Q: What is the target?

A: It is the UPF0102 protein LKD31_03860 from Eubacteriales, or possibly one domain of it. The site spans a helix rich in glutamate and neighbouring strands joined by a short loop.

Q: The target sequence is: MPNTGSGRLGEQLTAEYLEEKGYEIVERNFKCRFGEIDVIAQNDRYLAFVEVKTRSADGLSHPFEAITPSKRAKVIKTAQYYLINHETNLQPRFDAAAVFTENGALVKIEYLENAFY

The starting binder, a nanobody, is: EVQLVESGGGLVQAGGSLRLSCAASGFNVSSSLMGWYRQAPGKQRVVVASISGSGTTTYPDSVKGRFTISRDNAKNTVYLQMNSLKPEDTAVYYCAKLKIDRNDEEHWGQGTQVTVSS

Predicted structure:
Amino acid sequence: MPNTGSGRLGEQLTAEYLEEKGYEIVERNFKCRFGEIDVIAQNDRYLAFVEVKTRSADGLSHPFEAITPSKRAKVIKTAQYYLINHETNLQPRFDAAAVFTENGALVKIEYLENAFY
Amino acid sequence: EVQLVESGGGLVQAGGSLRLSCAASGFNVSSSLMGWYRQAPGKQRVVVASISGSGTTTYPDSVKGRFTISRDNAKNTVYLQMNSLKPEDTAVYYCAKLKIDRNDEEHWGQGTQVTVSS
Repeated sequence: MPNTGSGRLGEQLTAEYLEEKGYEIVERNFKCRFGEIDVIAQNDRYLAFVEVKTRSADGLSHPFEAITPSKRAKVIKTAQYYLINHETNLQPRFDAAAVFTENGALVKIEYLENAFY
Repeated sequence: EVQLVESGGGLVQAGGSLRLSCAASGFNVSSSLMGWYRQAPGKQRVVVASISGSGTTTYPDSVKGRFTISRDNAKNTVYLQMNSLKPEDTAVYYCAKLKIDRNDEEHWGQGTQVTVSS
């Protein structure tokens, strides 16, 4: 199965979750000199900048613990850059999706709105 | 109410093939993360295949190339095609609806026995 241009499994599942919740996927893997945002999605109120983290299901720490203050700052600055070039009245929101695997097979996704501020 | 009913298990010779079915109700498999798990006697239940709402499949190395998960959205049914079966594949096989939301709940079928004779 080709994986070129399709994005990662966790990002695909996160996008599907958001679409089920009524979001439109606006961008995937947005990059600039300040960083990268995995998924950008919008509904009629919010523009969500989503960080996707993948972790083994038997790990000791939750994937969201890997979203460090430094990573948060990079994501926020990247979102600010995006907003300069994309006028919108929607409220920015920073979300996280935790993707869990077991021996390489996907077993769970957890989504957290307003994961960081 | 979410329900999952597995079928298609049985006795098969090593090297043989078997197709399991999981009839789902109370939700749409087309928008769900679905999995097949197995539990051998005295062992923990482990995942052997998963399929996303978009149709993306993943497998552990132990069954990759031998097992294929698929679905029929019109019948709301998930399948596990098992080829080149080995005695170590002997287990109760379970269909599962897996979490895709922090507040979501896993749902499991009752299981179907697969026995692979040498």

How should I read the results?

A: Structures and outcomes alike are predictions, with no measured affinities behind them. Edits are always in the binder, and numbering runs sequentially along each chain, not by an antibody scheme.

Q: Is I100R, in CDR3, harmful or helpful to the complex?

A: Neither; it is predicted to be roughly neutral. Ile100 rests against target Ile109, whereas the longer arginine reaches target Tyr17 and Glu20, and binder Ser52 gains a hydrogen bond to target Glu16. The exchange seems even, so the starting design stays.

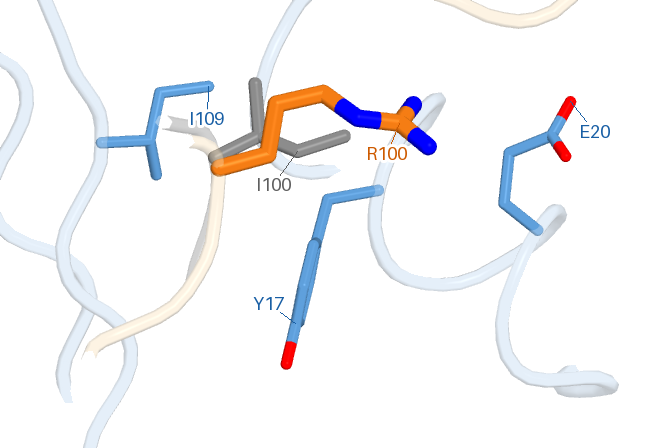
I100R is shown with the old side chain gray, the new one orange, and target Tyr17, Glu20 and Ile109 blue. Throughout, dashed lines are the polar contacts of just the one model drawn; the discussion ignores those that don't recur across predictions.

Q: Do S52K, G53R and I100W leave binding better or worse than the best design so far?

A: Far worse, by prediction, with no reliable placement of the binder. In CDR2, Ser52 only grazes target Leu13 and Glu16, and Gly53 has no steady contact. Three larger side chains may crowd the interface, but their effects cannot be separated.

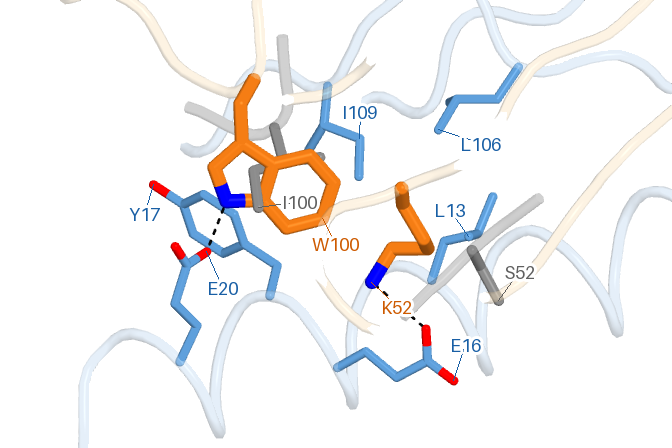
I100W and S52K appear with target Leu13, Glu16, Tyr17 and Ile109.

Q: Suppose S54T, T58A and D101T are introduced. What happens?

A: Predicted binding weakens greatly, and the complex is uncertain. Alanine cannot keep a side-chain hydrogen bond like that from binder Thr58 to the target's Leu106 backbone, and threonine lacks the charge that pairs binder Asp101 with target Lys21. Either loss might contribute.

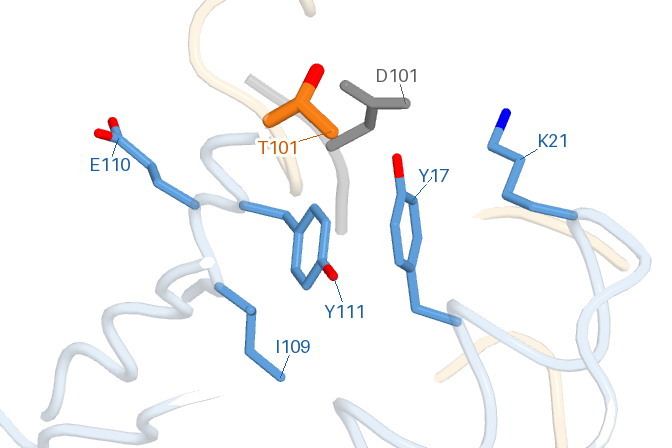
D101T appears with target Tyr17, Lys21 and Ile109.

Q: Is the variant with G53I, S54N, T57V and K99E better, worse or the same?

A: Far worse, with no dependable modelled complex. Binder Lys99 forms a salt bridge with target Glu110, so reversing its charge may bring repulsion, though the CDR2 edits could also matter.

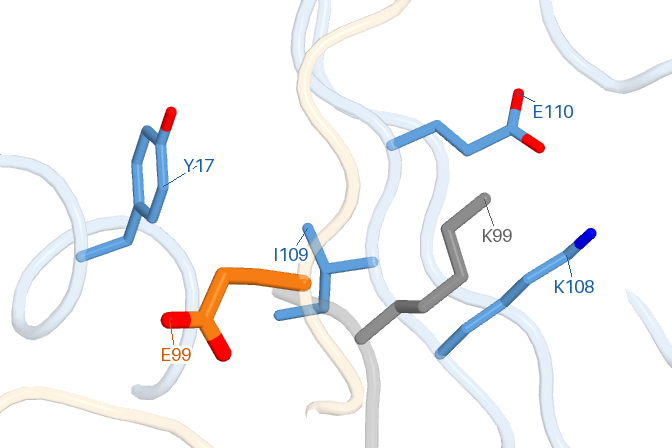
K99E appears with target Lys108, Ile109 and Glu110.

Q: How do S50D, G53N and Y59R affect the favourability of binding?

A: It is predicted to drop sharply, leaving no clear binding position. Binder Ser50 hydrogen-bonds to the target's Leu106 backbone. Burying a charged aspartate there may be costly, but that edit is not isolated.

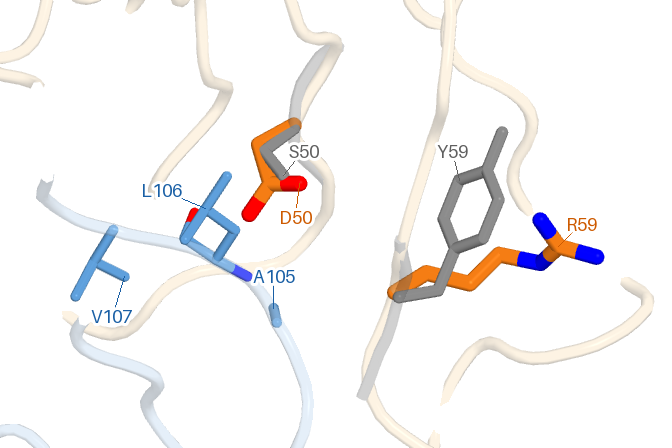
S50D and Y59R are overlaid on the earlier pose, beside target Ala105, Leu106 and Val107.

Q: Are L33F, Y59I and K99I harmful or helpful?

A: Very harmful, the prediction suggests, and the new contacts are unclear. Leu33 in CDR1 lies against target Leu106, where a rigid ring may fit poorly, and isoleucine cannot keep the salt bridge to target Glu110.

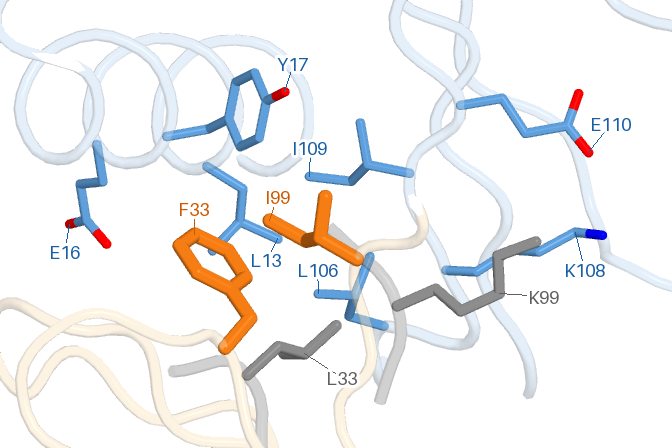
L33F and K99I appear with target Leu106, Lys108 and Glu110.

Q: Does T58W alone harm or help the complex?

A: It does great predicted harm, and no convincing complex forms. Binder Thr58 nestles against target Leu9 and Ala105 while bonding to the Leu106 backbone. Tryptophan lacks that hydroxyl and is probably too large for the space.

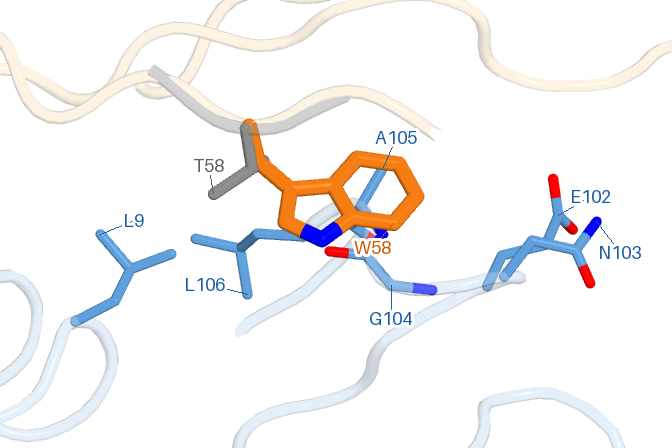
T58W is overlaid on the earlier pose, beside target Leu9, Ala105 and Leu106.

Q: Tell me whether L33D, T58F and R102M leave binding better or worse.

A: Far worse, as computed, with the binder's placement unresolved. Another ring replaces Thr58, and a charge replaces Leu33's hydrophobic contact with target Leu106. Both are plausible causes.

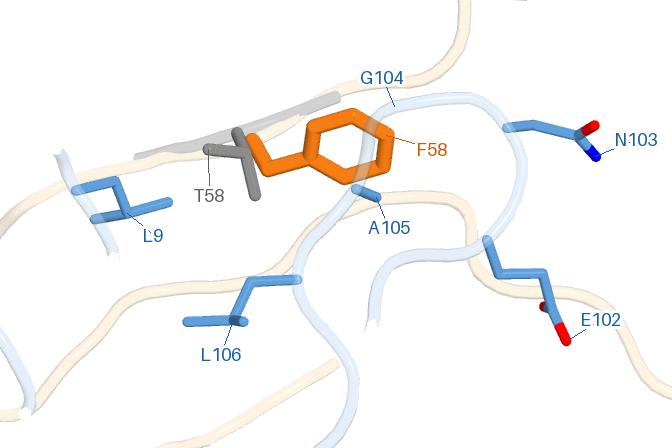
T58F is overlaid on the earlier pose, beside target Leu9, Ala105 and Leu106.

Q: Suppose S54H is introduced. What happens to binding?

A: Little change is predicted. Binder Ser54 hydrogen-bonds to target Glu16; histidine instead leans on Glu16 and Glu20, while binder Ser52 takes up a bond to Glu16. Binder Arg102 loses contact with target Leu112. The starting design remains the best so far.

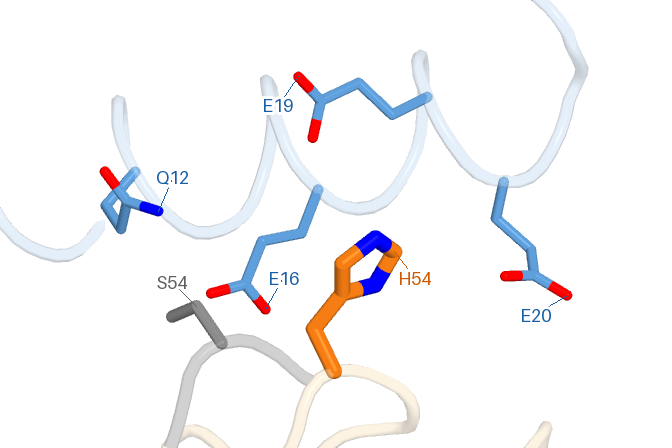
S54H appears with target Glu16 and Glu20.

Q: Is the S54G variant better, worse or the same?

A: Better, by prediction, and it becomes the best design so far. Glycine gives up serine's hydrogen bond and hardly reaches target Glu16, while binder Ser52 gains a bond to it. That gain also appears in the neutral variants, so contacts alone do not explain the improvement. Glycine's flexibility may help CDR2 settle.

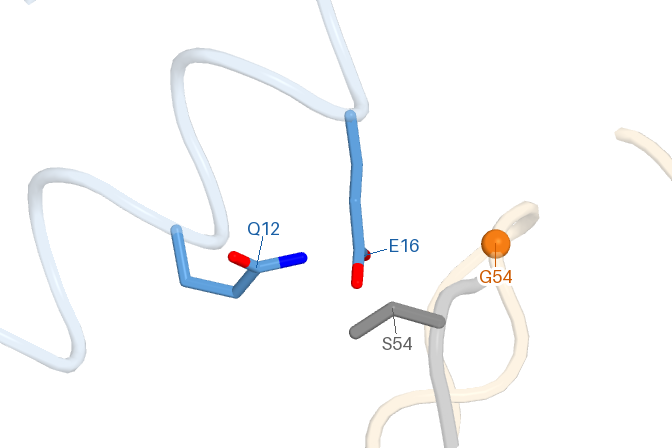
S54G appears with target Gln12 and Glu16.

Q: On that design, how do S31F, G55I, Y59F and D101R affect the favourability of binding?

A: It is predicted to go down, so they are not kept. Binder Asp101's salt bridge with target Lys21 gives way to neighbouring positive charges, a likely penalty. Binder Val47 also loses target Glu102, and new contacts from binder Ser50 and Ile100 apparently do not compensate.

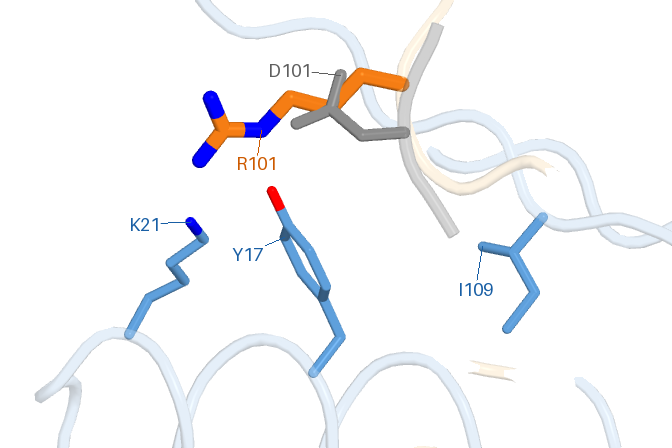
D101R appears with target Tyr17, Lys21 and Ile109.

Q: Are G53L, K99Q and R102I harmful or helpful?

A: Helpful, the prediction suggests, and all are carried forward. Binder Leu53 reaches target Glu20, where glycine has no steady contact. Gln99 keeps lysine's contact with target Lys108 and hydrogen-bonds to target Glu110 and, backbone to backbone, Ile109. Ile102 sits against Glu110, which arginine only brushes.

Binder Leu33 also gains target Val107, and the Gly54 backbone bonds to target Glu16, although the salt bridge to target Lys21 goes. A closer fit may outweigh that loss, but no single edit can take the credit.

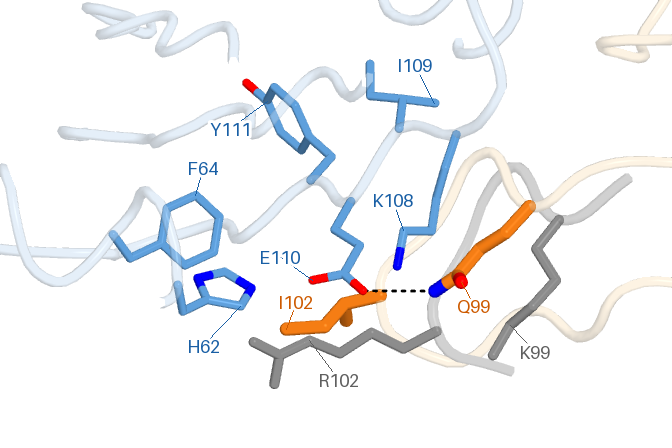
K99Q and R102I appear with target Lys108, Ile109 and Glu110.

Q: Are T58W, Y59N and Q99W harmful or helpful to this complex?

A: Very harmful, by prediction, with no trustworthy arrangement of the chains. Thr58's hydrogen bond to target Leu106 is again removed. T58W is damaging alone and may suffice here, so little can be said about the other edits.

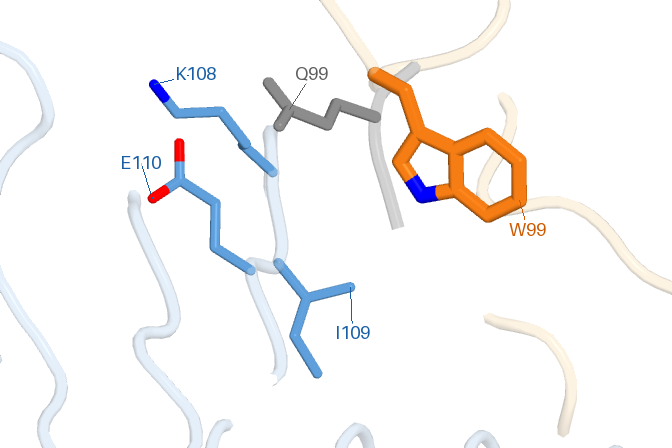
Q99W is overlaid on the earlier pose, beside target Lys108, Ile109 and Glu110.

Q: Does S52R leave binding better or worse than the best design so far?

A: Far worse, and the modelled binder finds no settled position. Binder Ser52 hydrogen-bonds to target Glu16. Arginine could in principle pair with that acid, so the result suggests there is too little room for it.

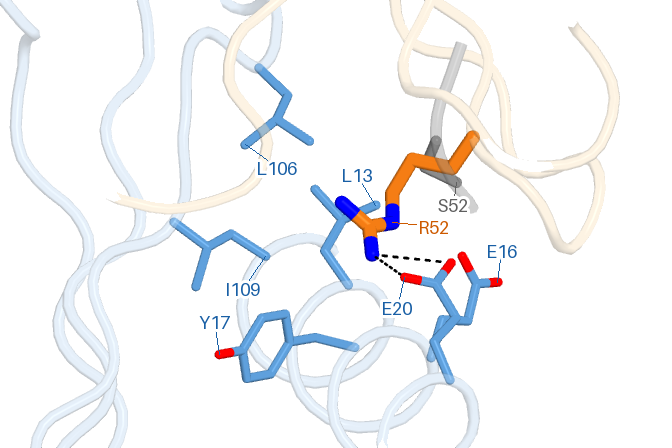
S52R appears with target Leu13, Glu16 and Glu20.

Q: Suppose L33I, T56K, T58N and I100V are introduced. What happens?

A: Binding is expected to weaken greatly, and no reliable contacts emerge. The edits disturb binder Thr56's hydrogen bond to target Glu16, Thr58's fit at target Leu106, and the packing of Leu33 and Ile100 along the strand. Which matters most is unclear.

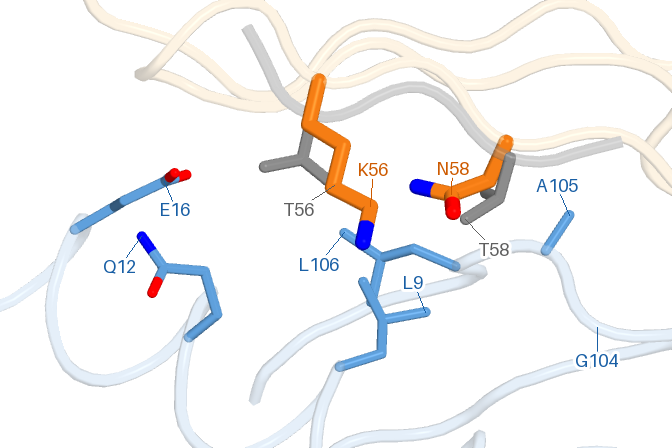
T58N and T56K appear with target Leu9, Gln12, Glu16 and Leu106.

Q: Is the variant with S31T, T56I, I100L and D101G better, worse or the same?

A: Better, as predicted, and the edits are kept. Binder Ile56 trades a hydrogen bond for packing against target Gln12 and Glu16, and Leu100 touches target Tyr17 as well as Ile109. Thr31 stays against target Glu20 without serine's hydrogen bond. Gly101 loses the bond to target Tyr17 but keeps its backbone pairing with Ile109.

Elsewhere, binder Leu53 gains target Glu16 and binder Leu33 loses target Leu106. The added packing may more than repay the lost polar bonds, though the edits come only as a group.

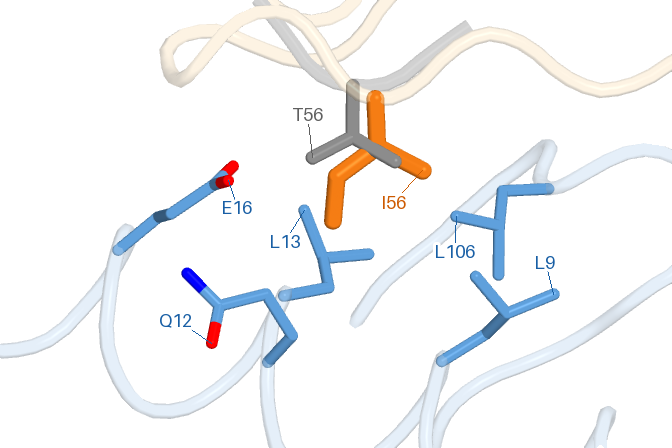
T56I appears with target Leu9, Gln12 and Glu16.

Q: Which design is best overall?

A: The one carrying S31T, G53L, S54G, T56I, K99Q, I100L, D101G and R102I. It is predicted to bind far better than the start, with a confidently modelled interface.

Its sequence is: EVQLVESGGGLVQAGGSLRLSCAASGFNVSTSLMGWYRQAPGKQRVVVASISLGGITTYPDSVKGRFTISRDNAKNTVYLQMNSLKPEDTAVYYCAKLQLGINDEEHWGQGTQVTVSS

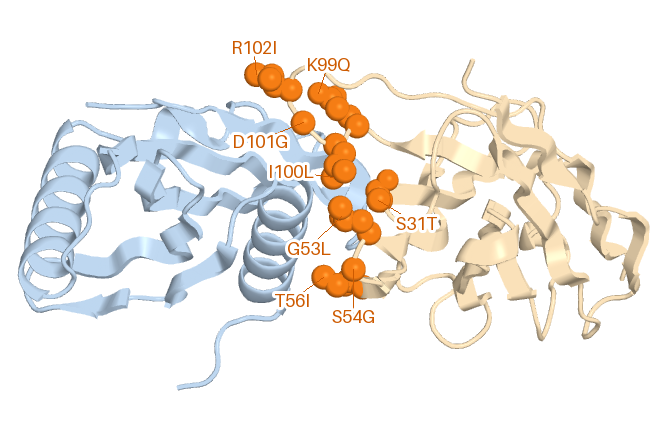
The final complex has the target pale blue, the binder pale orange, and side chains that differ from the start as orange spheres.

Q: What does this target want from a binder?

A: Along the target's strand, the predictions favour hydrogen bonds to the backbone: the small hydroxyl residues Ser50 and Thr58 hold target Leu106, while the backbones of Gln99 and Gly101 pair with target Ile109. The binder's aliphatic Leu33, Val47, Leu98, Leu100 and Ile102 pack around them.

At the helix, they favour a small Ser52 and a flexible Gly54 bonding to target Glu16, with binder Leu53 and Ile56 lying against the helix's long polar side chains. They disfavour arginine at binder position 52, despite the acids nearby, and tryptophan at 58. On weaker evidence from grouped edits, they also argue against other replacements for Thr58, acids at 33, 50 or 99, and a positive charge at 101 facing target Lys21.